The target was a cytidine deaminase from Floccifex, possibly a single domain of the full protein. Its site combined helices and loops, with aromatic side chains for a binder to lean on and exposed backbone available for hydrogen bonds. The binder was an 88-residue helical miniprotein. All structures here came from modelling, and every effect on binding was computed from those models rather than measured.

Target sequence: MFEKLMALLENSYSPYSHFRVSSIVVMKDGKEFSGVNIENASYGATICAERVAIFSAIASGYKPYDFEKIYVLCDSQQIQPSCFVCRQVMSEMFEKDKEVVWFSNTGESVTYRICDLCPYPFGSQCLE

Starting binder: SPSPREILEPLLQDLGTDIDRLARHYKAAPEKEETIEEMYRLADEMARALEAGDARAAREAFDRLAEIAPELAEVVYQVKMGIEDYEQ

Computed backbone of the complex, before any changes:
């Protein structure tokens, strides 16, 4: 997994922060979808690697809760957590006890359950 | 189950990390520098207020931060919910 994530970094579009990110989601059937960060001059139009990977799976016909695991690598010697936009998206799409793995560019990793990363998820009940 | 304090402290660190992302993105944009510096100041003011048990000062710093940081709406929502739980 680490080597795949490192190779994906070359596809990052990060001219503003110079901070490359890659992600791979693994579906319950074993299919994989990849993402890299795609920055925009306007920060709000930037899309994180995690969201590219997740949305690619949905666009391919998968449904919420078809996800098994998500891996994220930041091109940094220090492990960087996913931003809260990505944590909110993971909370919508993944079952609460599914895991995210964060890699550094040196191969160090940490694993968290998604329910531990977004303690106050904004769910459909908040719209009712 | 973690206490409201135990949830809120890591959230304040995560807020700092999300401000760092914004700062890296706009590092060559001098018109953003003053606002980003204010975001850091307010995040630090909020953390100090919570350490002092001053929920009102923390909420005032939060309200100001939320007003100037629309780019951080998701982490701002988390901090809002954490402060409300802490106040109970």
């Amino acid at each position: 997994m680490f080597e795949k994530l490192m190779a994906l970094l070359e596809n990052s579009y990060s001219p503003y922060s110079h901070f490359r990110v890659s992600s791979i989601v693994v579906m319950k059937d074993g299919k994989e979808f990849s993402g890299v960060n795609i920055e925009n001059a306007s920060y709000g139009a930037t899309i994180c690697a995690e969201r590219v990977a997740i949305f690619s799976a949905i666009a391919s016909g998968y449904k919420p809760y078809d996800f098994e695991k998500i891996y994220v690598l930041c091109d940094s010697q220090q492990i960087q957590p996913s931003c809260f936009v990505c944590r909110q998206v993971m909370s919508e799409m993944f079952e609460k006890d599914k895991e995210v793995v964060w890699f550094s560019n040196t191969g160090e990793s940490v694993t968290y359950r998604i329910c531990d990363l977004c303690p106050y998820p904004f769910g459909s009940q908040c719209l009712e | 189950s973690p206490s409201p304090r135990e949830i809120l402290e890591p959230l304040l660190q995560d807020l700092g990390t999300d401000i760092d992302r914004l700062a890296r993105h706009y590092k060559a944009a001098p018109e953003k520098e003053e606002t980003i510096e204010e975001m850091y100041r307010l995040a630090d003011e909020m953390a100090r207020a919570l350490e002092a048990g001053d929920a009102r000062a923390a909420r005032e710093a939060f309200d100001r931060l939320a007003e100037i940081a629309p780019e951080l709406a998701e982490v701002v929502y988390q901090v809002k919910m954490g402060i409300e739980d802490y106040e109970q």

In the starting model, the binder's first helix ran from the target's P119 and Y120, past F84 and the loop carrying P81 and C83, to Y16 and Y43. Its fourth helix lay against the target's F84, V85, Q88, Y120 and F122. Each step made one or two replacements in the current lead, initially this starting design, and was compared with it.

The first step combined D18F and E74A. The binder's D18 had only grazed the target's C83 and F84, while its E74 lay against F84, V85 and Q88. The variant ranked far lower and had no reliable binding pose. A bulky ring at 18 may have crowded the interface, or the shortened side chain at 74 may have given up useful packing.

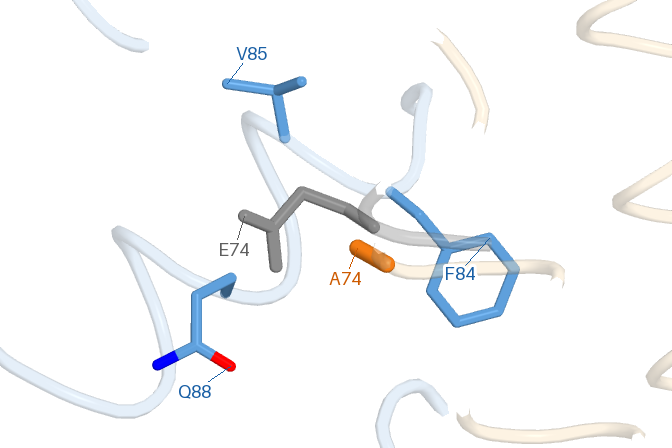
E74A laid onto the earlier pose near the target's F84, V85 and Q88, with the old side chain gray, the new one orange and target residues blue. Dashes in these pictures mark polar contacts in a single prediction; the description keeps to bonds found in a majority of the models.

Next came T17V and M81D. In the binder, T17 had rested on the target's P81, and M81 on the target's Y120. Predicted affinity was much lower, and the model could not place the binder with confidence. Putting a charged carboxylate where methionine had covered an aromatic ring was a plausible cause, although the lost threonine hydroxyl could also have mattered.

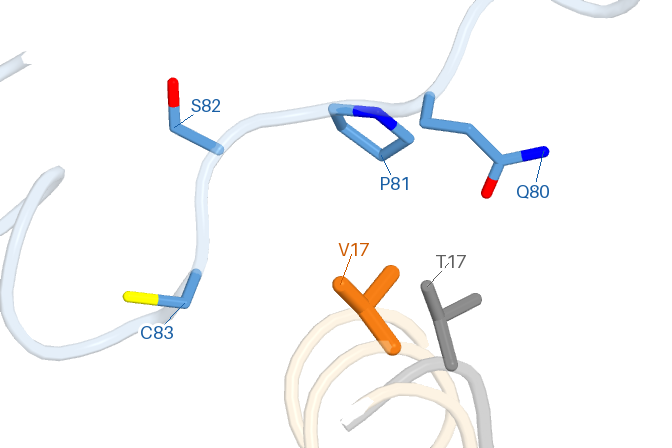
T17V beside the target's Q80, P81, S82 and C83.

A58V and V75I followed. A58, in the binder's third helix, had no consistent contact with the target, whereas V75 touched the target's F84. Computed binding went up, and this variant became the current lead. I75 still met F84, and V58 stayed off the interface. Isoleucine's extra carbon may have filled the space beside the ring better, but an indirect effect of V58 on the binder's fold was also possible.

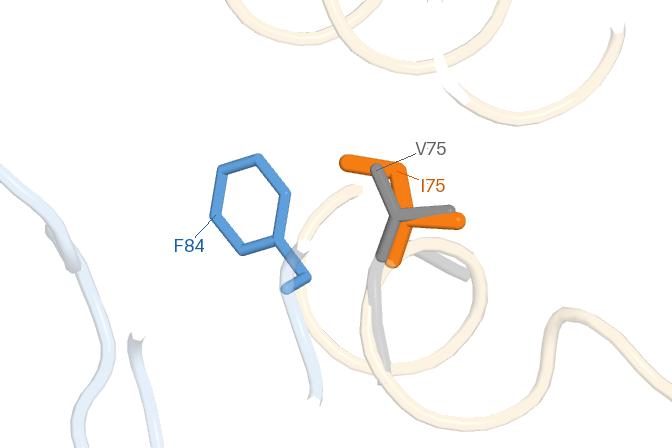
V75I next to the target's F84.

The fourth step paired E71Y with G82F. The binder's loop residue E71 had leaned on the target's Y43, and its G82 had just brushed Y120. Together the replacements were predicted to diminish binding sharply, leaving no trustworthy pose. Both added large rings, and the one replacing glycine may have found particularly little room.

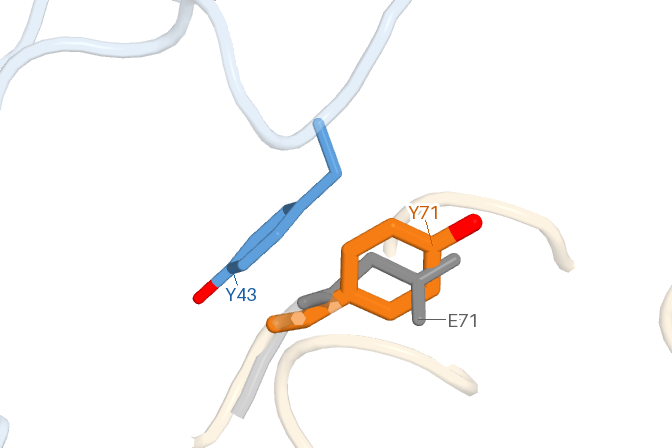
E71Y alongside the target's Y43.

H25L and Y26F changed neighbours at the end of the binder's first helix. H25 had packed against the target's Y16 and Y43 and hydrogen-bonded to the backbone of N40 and A41; Y26 had both touched Y43 and bonded to its backbone. This design ranked lower. L25 now met the target's E39, Y43 and T46, and F26 stayed on Y43, but those hydrogen bonds were gone.

Elsewhere, the binder's D18 gained a bond to the target's F84 backbone and its R24 reached S17, while its D14 lost a salt bridge to R87. Greasy contact apparently could not make up for the polar interactions given away.

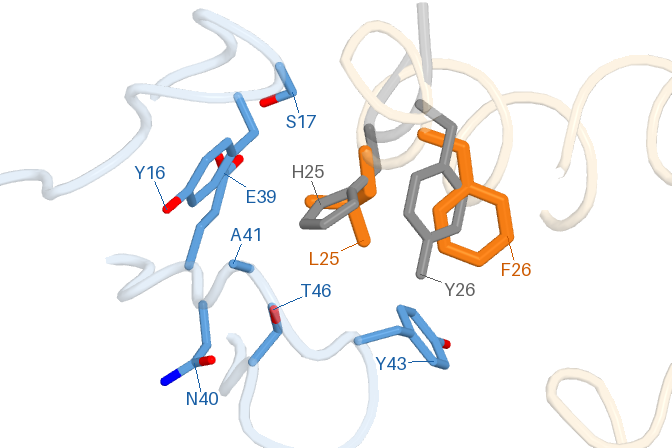
H25L and Y26F among the target's Y16, E39, N40, A41, Y43 and T46.

The sixth step introduced D18Y and Y77I. In the current lead, D18 sat against the target's C83 and Y77 against its F122. Computed binding fell steeply, with no dependable pose to inspect. An aromatic residue at 18 had again accompanied a large drop, which suggested limited space there, though removing the ring that met F122 was an equally possible cause.

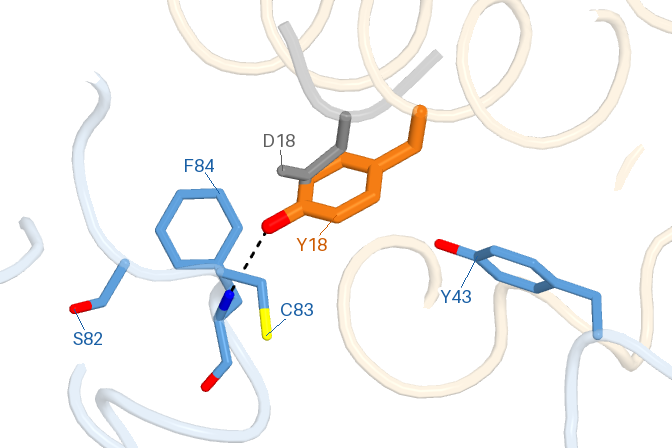
D18Y near the target's Y43, S82, C83 and F84.

D14Y and D18K then replaced two acids on the binder's first helix. D14 had touched the target's F84 and formed the salt bridge with R87, and D18 had touched C83. The pair ranked much lower, and its placement on the target was uncertain. Removing both negative charges and adding a positive one may have been poorly suited to a surface carrying R87, and both new side chains were also larger.

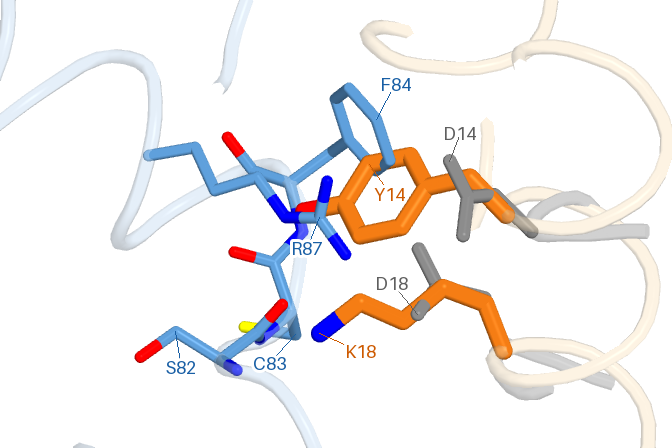
D14Y and D18K laid onto the earlier pose by the target's S82, C83, F84 and R87.

L11F was tried alone, at a binder leucine that had nestled among the target's F84, P119 and Y120. It was predicted to diminish binding greatly, and no convincing pose emerged. Since the position stayed hydrophobic, shape was the likelier problem: a rigid phenyl ring probably could not fit where leucine had.

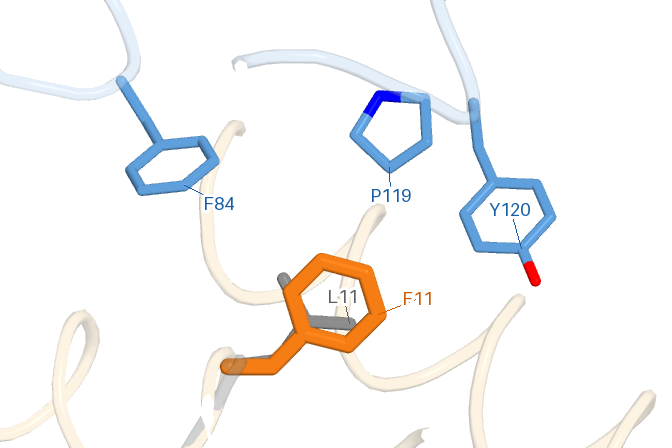
L11F among the target's F84, P119 and Y120.

Another single replacement, Y26I, took out the binder tyrosine that lay on the target's Y43 and bonded to its backbone. Predicted affinity was far lower, and the binder had no well-defined position. Isoleucine offered neither a ring nor a hydroxyl, and its branching near the backbone may have suited this spot poorly.

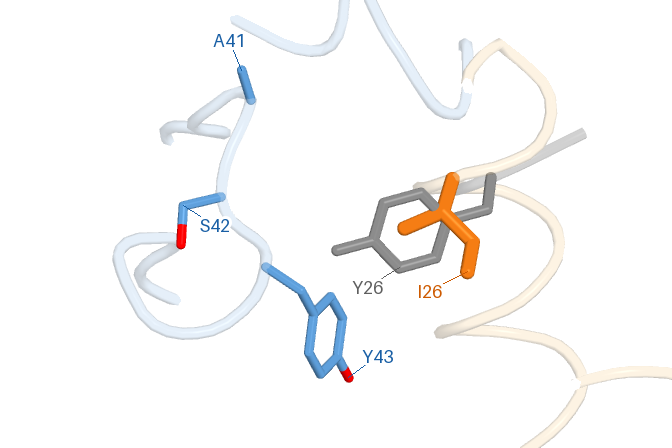
Y26I beside the target's A41, S42 and Y43.

The tenth step made the conservative replacements D18E and R21K. The binder's D18 had contacted the target's C83, as had R21, which also hydrogen-bonded to the backbone of P81. The result ranked higher and took over as the current lead. E18 reached both C83 and F84, while K21 kept the P81 bond but let go of C83. Glutamate's extra methylene may have extended the packing while preserving the charge, although its share of the gain could not be separated from the lysine's.

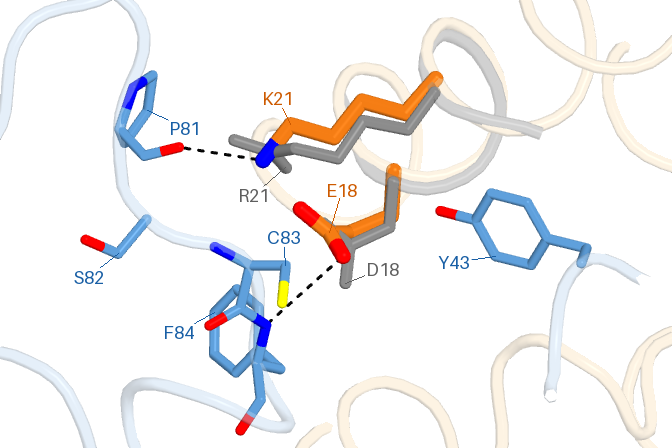
D18E and R21K with the target's Y43, P81, S82, C83 and F84.

Y26F was then combined with Q78N. The binder's Y26 had its packing and backbone bond at the target's Y43, while Q78 touched F84, C118 and Y120 and bonded to the Y120 backbone. Computed binding went down a long way. F26 retained the packing without the hydrogen bond, and the shorter N78 kept its bond and its contacts with F84 and Y120 but no longer reached C118. The missing hydroxyl, the reduced reach or both could have been responsible.

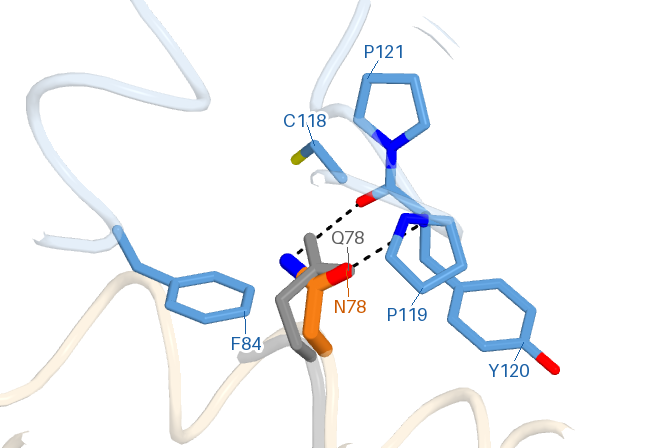
Q78N near the target's F84, C118, P119, Y120 and P121.

Y26M, on its own, put a flexible side chain in place of the same tyrosine at the target's Y43. The design ranked far below the current lead. M26 still touched Y43 but made no bond to its backbone; the binder's H25 also lost its bond to the target's A41, and its E74 lost contact with Q88. Every replacement at 26 had removed the hydroxyl, so that hydrogen bond probably helped seat this end of the binder.

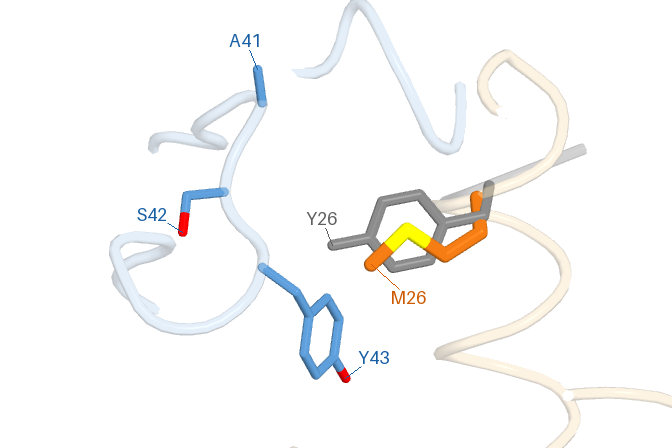
Y26M next to the target's A41, S42 and Y43.

K21Y, also made alone, replaced the binder lysine that bonded to the backbone of the target's P81. It was predicted to boost binding and was carried forward as the current lead. Y21 preserved the hydrogen bond and restored the contact with C83 that arginine had once made. Tyrosine likely suited this loop because it could supply both a polar group and a broad, fairly rigid packing surface.

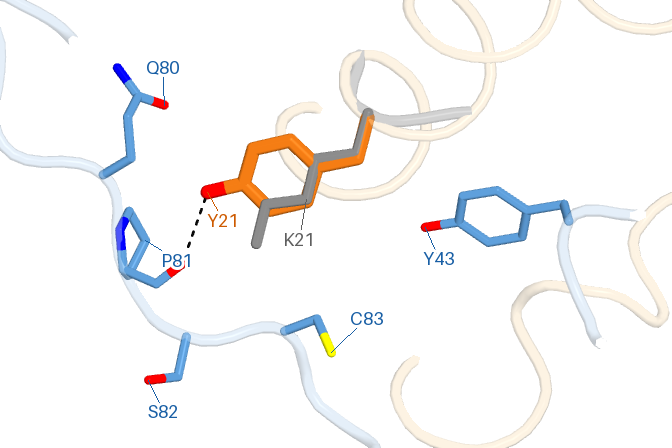
K21Y with the target's Y43, Q80, P81, S82 and C83.

The fourteenth step brought R24L and M81F. The binder's R24 had lain against the target's S17 and F19, and its M81 against Y120. Predicted affinity was lower. Both new residues kept the same partners, but the binder's Y21 slipped off the target's C83. That loss hinted at a small shift in seating, though the contacts did not show which replacement was at fault.

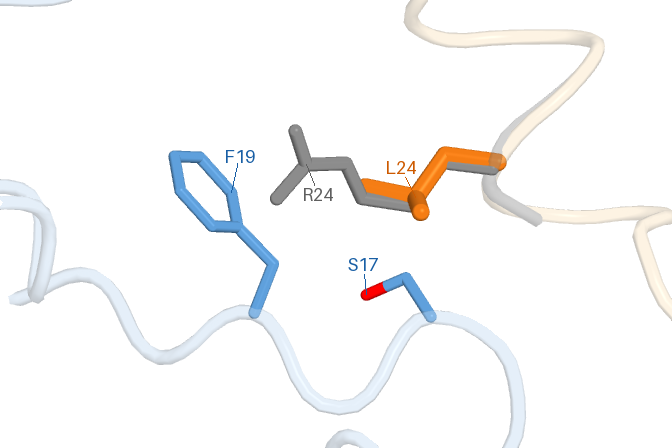
R24L beside the target's S17 and F19.

E18L and E74S removed two binder glutamates, the first touching the target's C83 and F84 and the second its F84, V85 and Q88. Computed binding dropped heavily, and no pose could be relied on. Leucine gave up the charge at 18, and serine both the charge and the reach at 74, so the binder may have lost support on either side of F84.

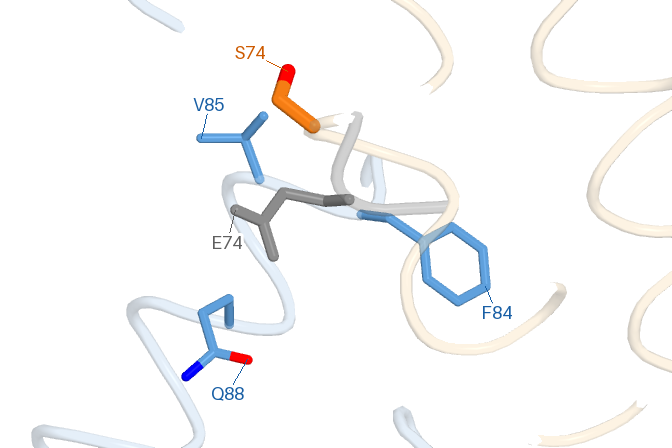
E74S laid onto the earlier pose near the target's F84, V85 and Q88.

L22V and E74A shortened two binder side chains. L22 had rested on the target's Y43, and E74 on F84, V85 and Q88. This variant ranked lower. V22 still met Y43, A74 kept F84 and V85 but lost Q88, and the binder's L11 picked up contact with F84. Thinner packing was a likely explanation. Because a pose survived with A74 here, D18F became the stronger suspect in the first step, although the surrounding sequence had changed since then.

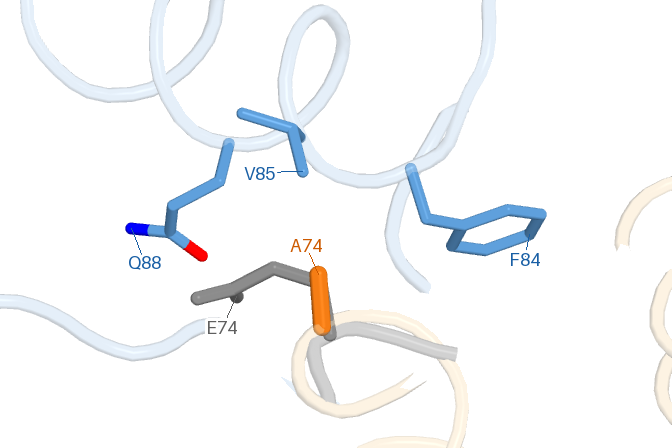
E74A by the target's F84, V85 and Q88.

The best design overall was the one produced by K21Y, which differed from the start by D18E, R21Y, A58V and V75I. It ranked far higher than the starting binder, and its interface was predicted with confidence.

Final binder: SPSPREILEPLLQDLGTEIDYLARHYKAAPEKEETIEEMYRLADEMARALEAGDARAVREAFDRLAEIAPELAEIVYQVKMGIEDYEQ

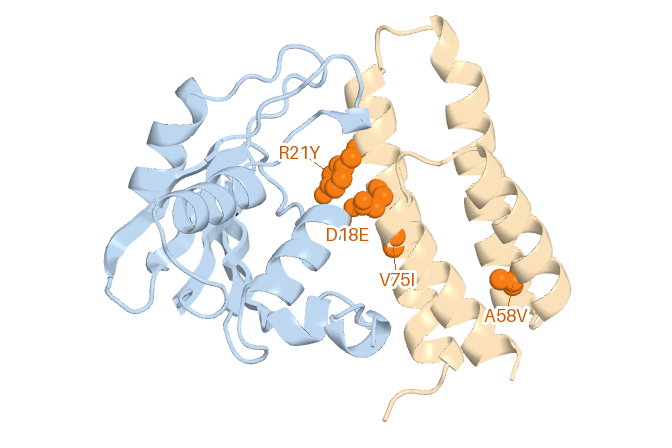
The final complex, with the target pale blue, the binder pale orange and side chains that differ from the start shown as orange spheres.

For this target, the predictions favored a binder that covered Y43, F84 and Y120 while hydrogen-bonding to the nearby backbone. The clearest evidence, from single replacements, was for tyrosine at binder position 26 against the target's Y43, tyrosine over lysine at 21 against P81 and C83, and leucine over phenylalanine at 11 beside P119 and Y120.

Paired replacements gave more tentative support to the other binder positions. Around the target's F84 they favored acids at 14 and 18, with glutamate at the latter, along with glutamate at 74 and isoleucine at 75, though the final model no longer showed the salt bridge from 14 to R87. They also favored histidine at 25 for the target's N40 and A41 backbone, leucine at 22 on Y43, tyrosine at 77 on F122, and glutamine at 78 and methionine at 81 on Y120. The binder's I7 and D85 also met Y120 but were never varied.

The changes the predictions argued against were trading backbone hydrogen bonds for purely hydrophobic contact, shortening side chains that already reached the target, and adding rings at binder position 11 or, less certainly, at 14, 18, 71, 81 and 82.